Scientist: The target is UPF0102 protein HUU47_08950, from Bacteroidota: MTEKSITGKKGEEAAVEYLIKKGYQIISTNKRFGKAEIDIIAKKDTEIVFVEVKTRTSDFFGFPEEFVTDKKIEMMSKAAEQFIEQNSSFTEIRFDIISVIFKNDKYQITHIEDAFTP

The starting design is an 81-residue minibinder: MYDADKFIRETLAALKAGDNKRMAELKEELYEHIDEFTAEELQKFLKMAYRYGPGNIDAADMLLAATMHSAKLKGNVYPAQ

Predicted starting complex, target first:
Amino acid sequence: MTEKSITGKKGEEAAVEYLIKKGYQIISTNKRFGKAEIDIIAKKDTEIVFVEVKTRTSDFFGFPEEFVTDKKIEMMSKAAEQFIEQNSSFTEIRFDIISVIFKNDKYQITHIEDAFTP
Amino acid sequence: MYDADKFIRETLAALKAGDNKRMAELKEELYEHIDEFTAEELQKFLKMAYRYGPGNIDAADMLLAATMHSAKLKGNVYPAQ
């Protein structure tokens, strides 16, 4: 019964394909840093990009809101700190949101670059 | 020309004040003028809405509309399979 993740998984796959088409290198998906999970870690040029994927359908208005809470920002910031500690070649880290909307057997993708700063 | 920066400031103020009546009015204003927003202006609105919109039903509706329009403007509509 916990299959709301099926739509989320398809949305993450669409976001990955989108990023590859836009020239990003995918470093990892669903990477855990303690309690935090980062949907996609990607790289373009010298930037490491932590991506939060927000997936919904136009017909599913009863789903929980997909906003970015203070708690989520804090969790992602801690994950970035751990990433920097584990990778001695420090680069800039950017936080993006990719919104994926399923409509009429199509993915409508909006990529919000540099969506927030800790 | 539509003043998207003013619209964004007024929406943020209404969200911070919890002014639900004003948010309903701003939602209607967005629907009326959405075709006058550039892709860059929609991005600015979306950044604000994602950060400050939690818990507001009108903000959720506005987020959906702006997201869909932005995808159309940038040509980021793809087959699901």
């Amino acid at each position: 019964m916990t299959e709301k993740s099926i739509t989320g998984k398809k949305g993450e796959e669409a976001a990955v394909e989108y990023l590859i088409k836009k020239g990003y290198q995918i470093i990892s998906t669903n990477k855990r840093f303690g309690k935090a999970e980062i949907d996609i870690i990607a790289k373009k040029d010298t930037e490491i990009v932590f991506v939060e994927v927000k997936t919904r359908t136009s017909d599913f208005f009863g789903f929980p809101e997909e906003f970015v809470t203070d708690k989520k920002i804090e969790m992602m910031s801690k994950a970035a700190e751990q990433f920097i500690e584990q990778n001695s070649s420090f680069t800039e880290i950017r936080f993006d949101i990719i919104s994926v909307i399923f409509k009429n057997d199509k993915y409508q993708i909006t990529h919000i670059e540099d969506a927030f700063t800790p | 020309m539509y003043d998207a920066d003013k619209f964004i400031r007024e929406t943020l103020a209404a969200l911070k004040a919890g002014d639900n009546k004003r948010m309903a009015e701003l939602k209607e204003e967005l629907y009326e003028h959405i075709d006058e927003f550039t892709a860059e202006e929609l991005q600015k609105f979306l950044k604000m809405a994602y950060r400050y919109g939690p818990g507001n039903i009108d903000a959720a509706d506005m987020l959906l509309a702006a997201t869909m329009h932005s995808a159309k403007l940038k040509g980021n509509v793809y087959p699901a399979q």

Where do they meet?

Colleague: The binder's third and fourth helices lie against the target's Phe67 loop and a sheet bearing Ile97, Ile101 and Ile112. Its tail pairs, backbone to backbone, with the target's strand around Tyr107 and Ile109. Every structure here is predicted, and every outcome is computed from those structures, not measured.

Scientist: The first trial is G55E. What does the binder's Gly55 touch?

Colleague: It sits in a loop, with no steady target contact. The mutation scores level with the parent sequence, meaning the best design so far. Glutamate finds no partner either, and the binder's Leu63 loses contact with the target's Phe67. The mutation is not kept.

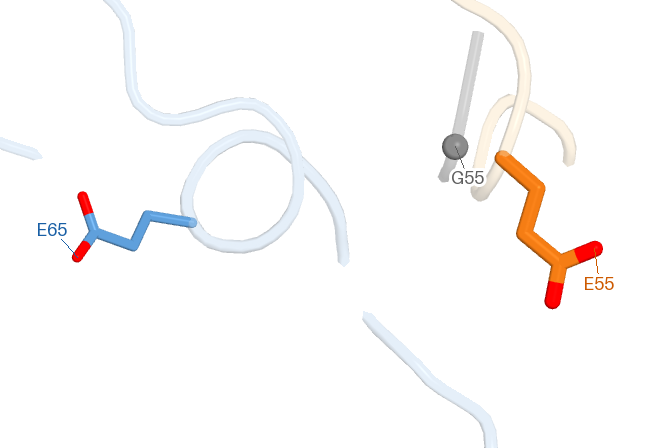
G55E near the target's Glu65, with the old side chain gray, the new one orange and target residues blue. Here and below, any dashes link polar atoms that lie close in one sampled model; the text follows the consensus of the predictions, so the two can differ.

Scientist: What about Q43R, in the third helix?

Colleague: Gln43 hydrogen-bonds to the backbone of the target's His111 and rests against Ile112. Arginine is expected to leave affinity about unchanged, so glutamine stays. The new side chain bonds to the target's Glu113 backbone instead, while the binder's Lys47 loses contact with Ile112. One flexible hydrogen-bond donor seems able to replace another.

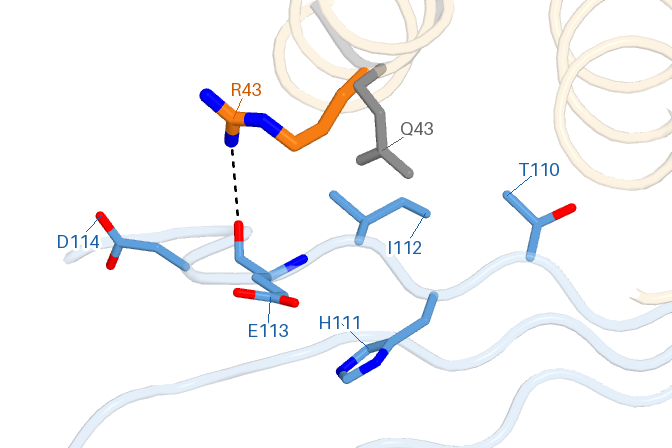
Q43R beside target residues Thr110 to Asp114.

Scientist: And L46S, one turn along?

Colleague: Leu46 leans on the target's Ile112. Serine is predicted to destabilize the complex and is dropped. The variant has no reliable placement, so its contacts are unknown, but a small polar side chain probably leaves that hydrophobic surface poorly covered.

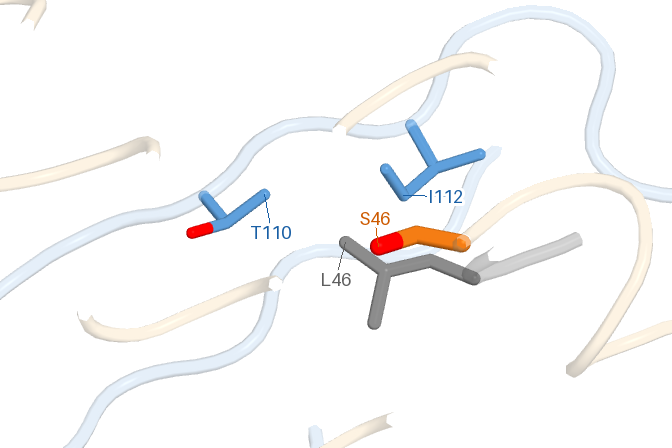
L46S with the target's Thr110 and Ile112.

Scientist: What does Q43Y do?

Colleague: It replaces the same glutamine that meets the target's His111 and Ile112. It scores far below the parent sequence, and the binding arrangement becomes uncertain. Since long, flexible arginine is tolerated, the likely trouble is the ring's rigid bulk.

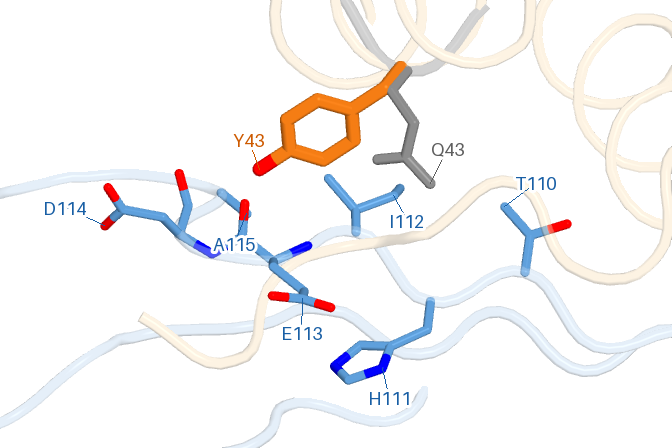
Q43Y laid onto the parent's pose, beside target residues Thr110 to Ala115.

Scientist: How does Y50K fare?

Colleague: Tyr50, in the third helix, nestles against the target's Phe67, Ile97 and Ile112. Lysine is computed to be strongly unfavorable, with no dependable docking. It presumably removes a broad packing surface and brings a charge into a hydrophobic patch.

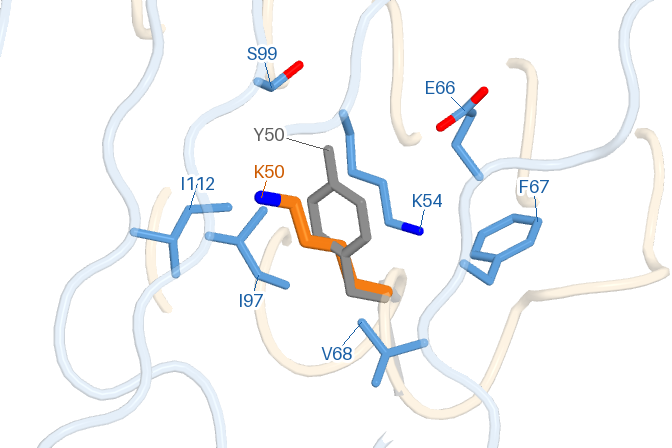
Y50K laid onto the parent's pose, with target residues including Phe67, Ile97 and Ile112.

Scientist: What happens with L63Q, in the fourth helix?

Colleague: Leu63 contacts the target's Phe67. Glutamine is expected to reduce affinity sharply, and the prediction cannot settle the binder's position. The side chains are similar in size, which suggests that a polar amide is a poor neighbor for that ring.

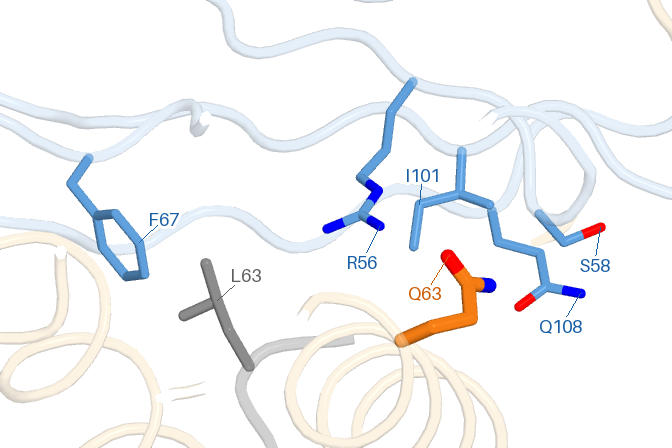
L63Q laid onto the parent's pose, near the target's Arg56, Phe67 and Ile101.

Scientist: And A71R, further along that helix?

Colleague: Ala71 sits against the target's Gln108. Arginine is predicted to destabilize the complex severely, leaving no trustworthy geometry. There may be room for little more than a methyl group where the helix meets the target's strand. The starting design is still the parent sequence.

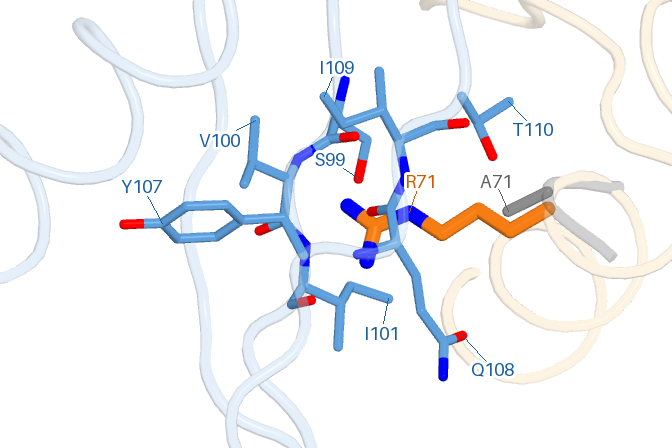
A71R laid onto the parent's pose, near the target's Ile101, Gln108 and Thr110.

Scientist: What about P54E?

Colleague: Pro54, in the loop between those helices, touches the target's Phe67. The variant scores above the parent sequence and takes its place. Glu54 still lies against Phe67, while the binder's Ala60 loses its packing there. No new salt bridge appears, so the contacts don't explain the gain, though removing proline may let the loop relax.

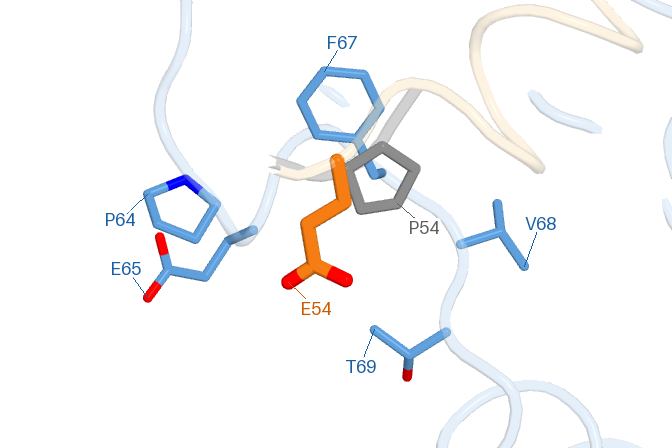
P54E with target residues including Glu65, Phe67 and Thr69.

Scientist: On that background, what does Y50F do?

Colleague: Tyr50 now lies against the target's Glu66, Ile97 and Ile112, and shares a backbone hydrogen bond with Val68. Phenylalanine is computed to be roughly neutral and is not adopted. It preserves all those contacts, suggesting that the ring matters more than the hydroxyl. Elsewhere, the binder's Leu64 gains the target's Asp59, while its Lys47 and Thr67 lose Ala115 and Ile101, respectively.

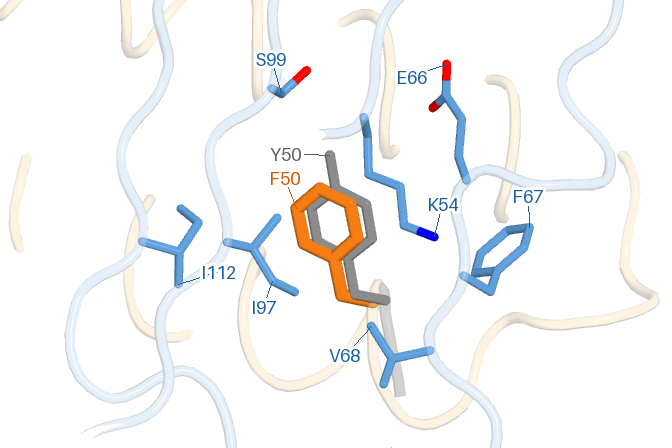
Y50F with target residues including Glu66, Val68, Ile97 and Ile112.

Scientist: And its neighbor, with R51A?

Colleague: Arg51 forms a salt bridge with the target's Asp70 and lies along Ile73. A large drop in affinity is expected with alanine, and the binder has no convincing placement. Alanine can supply neither the charge nor the reach, and this trial cannot separate the two.

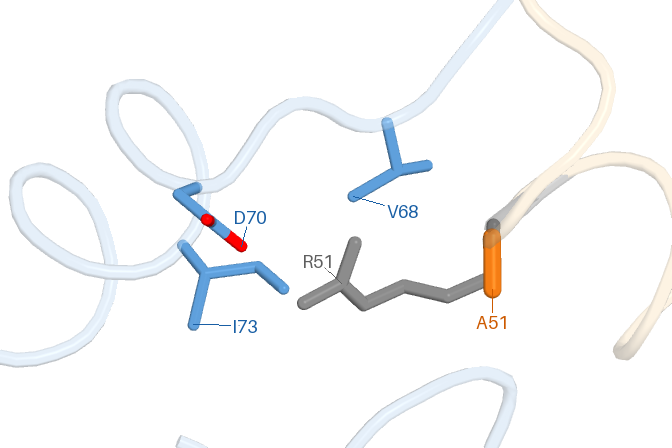
R51A laid onto the parent's pose, with the target's Val68, Asp70 and Ile73.

Scientist: What happens with M68E?

Colleague: Met68, in the fourth helix, rests against the target's Lys103. Glutamate is predicted to stabilize the complex. It makes a salt bridge with that lysine, and pairing opposite charges probably accounts for the gain. The parent sequence now carries P54E+M68E.

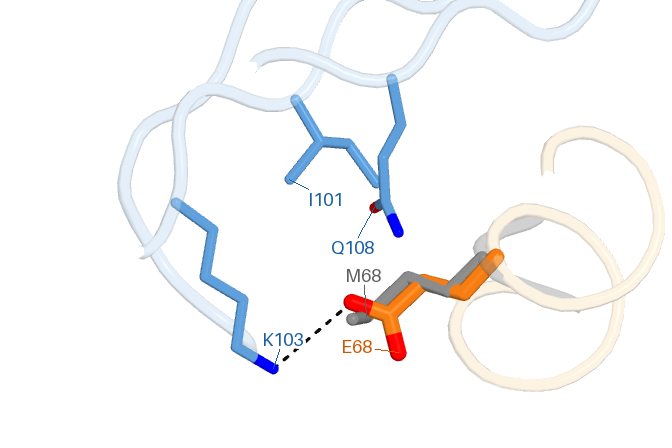
M68E with the target's Ile101, Lys103 and Gln108.

Scientist: How about K21A?

Colleague: Lys21 is in the second helix and has no consistent contact with the target. Predicted affinity is essentially unchanged. Alanine makes no steady contact either, as fits a position away from the interface, and lysine stays.

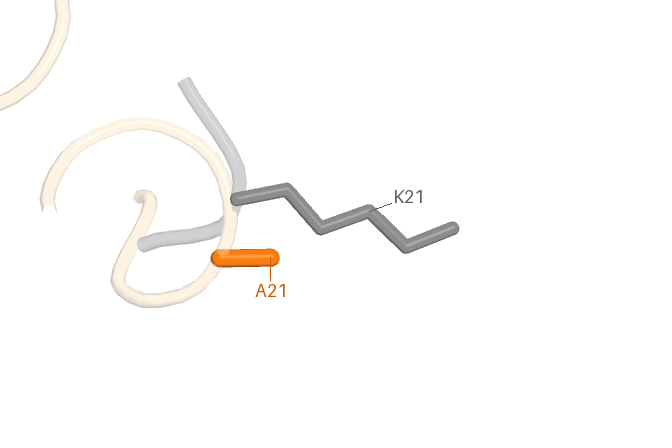
K21A, with no target residue close enough to be drawn.

Scientist: And P79D, in the tail strand?

Colleague: Pro79 only grazes the target's Asp105, Lys106 and Tyr107. The variant scores about even with the parent sequence and is set aside. Aspartate does form a salt bridge with Lys106, but at this edge, water may compete well enough to cancel the benefit.

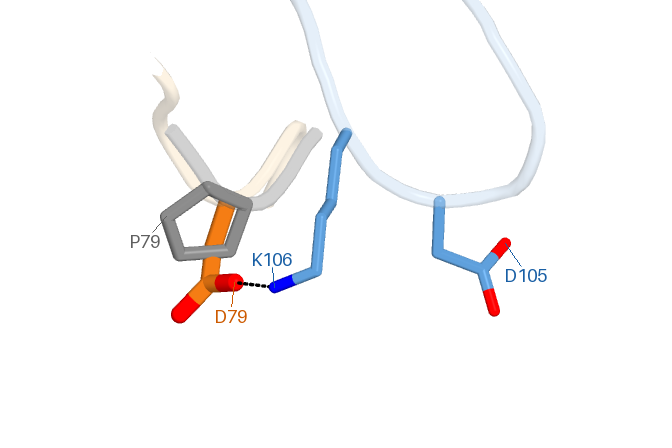
P79D with the target's Asp105 and Lys106.

Scientist: What does Q43F give?

Colleague: Gln43 still meets the target's His111 backbone and Ile112. Phenylalanine is computed to be highly unfavorable, and the docking is unresolved. Its side chain cannot donate that hydrogen bond. Together with the tyrosine and arginine results, this suggests a need for a flexible polar side chain.

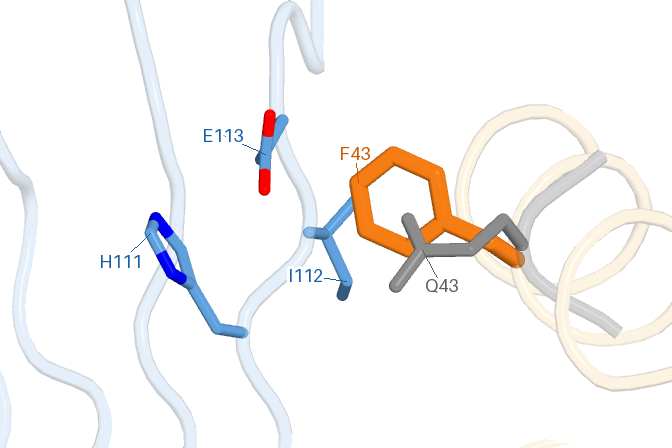
Q43F laid onto the parent's pose, with the target's His111, Ile112 and Glu113.

Scientist: What about Y50K on the current parent sequence?

Colleague: Here Tyr50 contacts the target's Glu66, Val68, Ile97 and Ile112. Lysine scores far below it, again without a reliable arrangement. Even the nearby acidic Glu66 apparently cannot compensate for losing the ring, which phenylalanine retains.

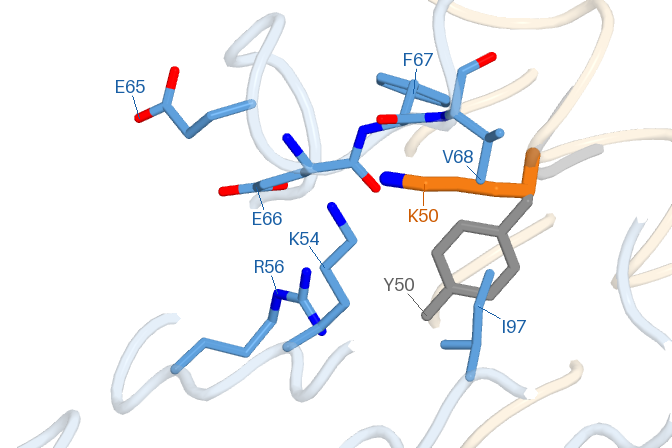
Y50K laid onto the parent's pose, with target residues including Glu66, Val68 and Ile97.

Scientist: And T67L, in the fourth helix?

Colleague: Thr67 touches the target's Ile101 and Thr110, and its backbone hydrogen-bonds to Thr110. Leucine is expected to enhance affinity and joins the parent sequence. It keeps those contacts and also reaches the target's Ser99. The larger nonpolar side chain probably fills the space over the sheet better, while the backbone bond needs no threonine hydroxyl.

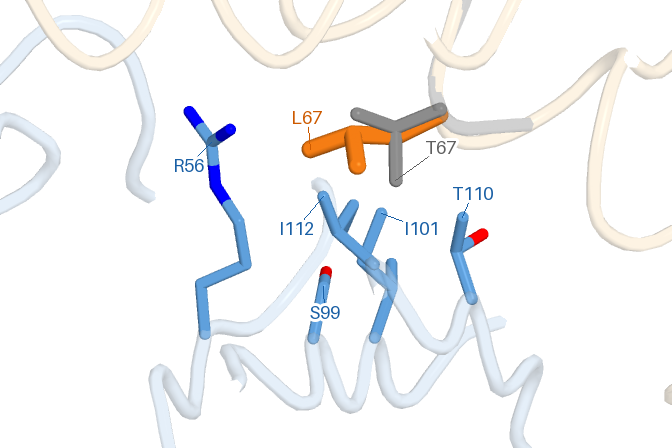
T67L with target residues including Ser99, Ile101 and Thr110.

Scientist: How does A60S fare?

Colleague: Ala60, early in the same helix, just brushes the target's Gly62 and Phe67. Serine is predicted to leave the complex about as stable and is not kept. It adds a hydrogen bond to the target's Glu66, which may merely replace bonds to water.

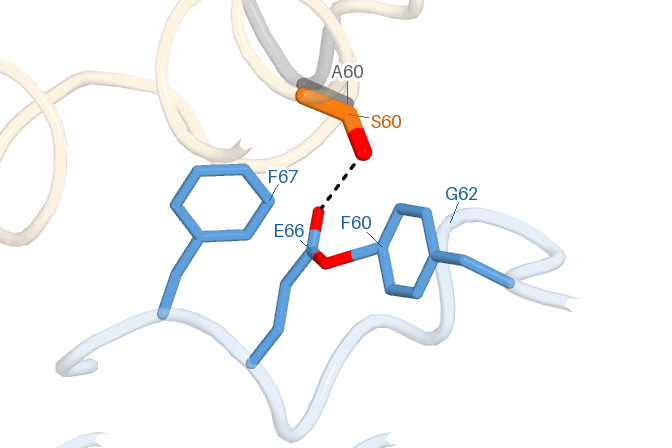
A60S with the target's Phe60, Gly62, Glu66 and Phe67.

Scientist: And D61A, next door?

Colleague: Asp61 makes only glancing contact with the target's Phe61. Alanine is computed to be unfavorable, so aspartate stays. The new residue is just as marginal, and the binder's Ala60 regains packing against the target's Phe67. These contacts don't account for the loss.

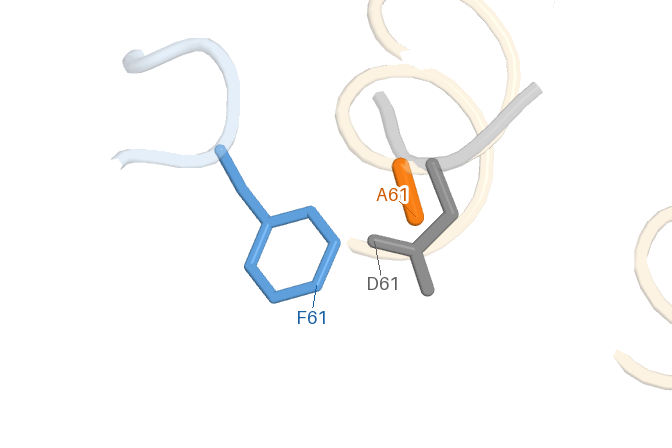
D61A with the target's Phe61.

Scientist: What about K72E?

Colleague: Lys72, late in the fourth helix, scarcely reaches the target's Gln108. Reversing the charge is expected to make little difference to affinity. Glutamate is equally distant, so charge seems unimportant here, and the mutation is not carried forward.

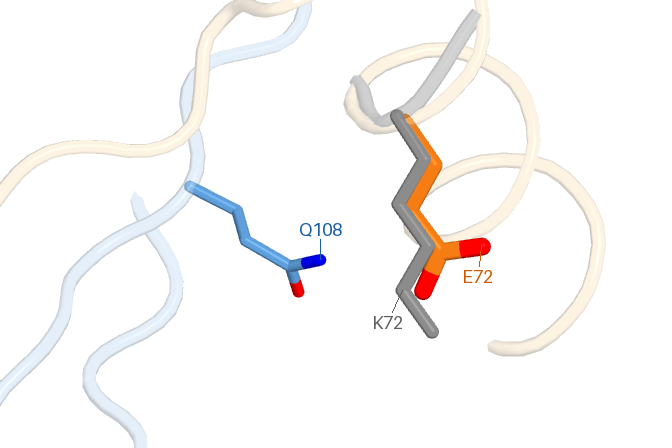
K72E with the target's Gln108.

Scientist: Which design comes out best overall?

Colleague: The one with P54E+T67L+M68E. It scores far above the starting design, and its interface is predicted with confidence.

Its sequence is: MYDADKFIRETLAALKAGDNKRMAELKEELYEHIDEFTAEELQKFLKMAYRYGEGNIDAADMLLAALEHSAKLKGNVYPAQ

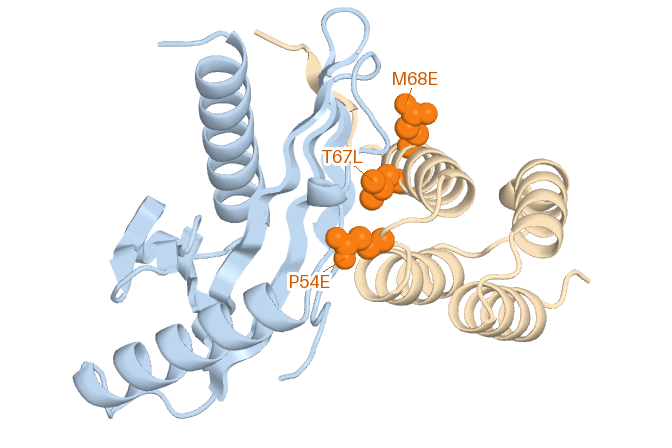
The final complex, with the target pale blue, the binder pale orange and the side chains that differ from the start as orange spheres.

Scientist: So what does this target want from a binder?

Colleague: The predictions favor nonpolar cover for its Phe67, Ile97, Ile101 and Ile112. On the binder, that means leucines at 46, 63 and 67 and an aromatic ring at 50, either tyrosine or phenylalanine. Around that core, they favor Arg51 opposite the target's Asp70 and Glu68 opposite its Lys103. Binder position 43 suits a flexible hydrogen-bond donor, and 71 suits small alanine. Glu54 and Asp61 are also preferred, for reasons the contacts leave open. The binder's Asn76, Tyr78 and Ala80 keep their backbone pairing with the target, although no trial tests them directly.

The predictions argue against rings at 43, a long charged side chain at 71, removing the arginine at 51, and serine, lysine or glutamine in place of the hydrophobic side chains at 46, 50 and 63, respectively. Extra polar contacts at the rim, as from binder positions 60 and 79, bring no clear computed gain.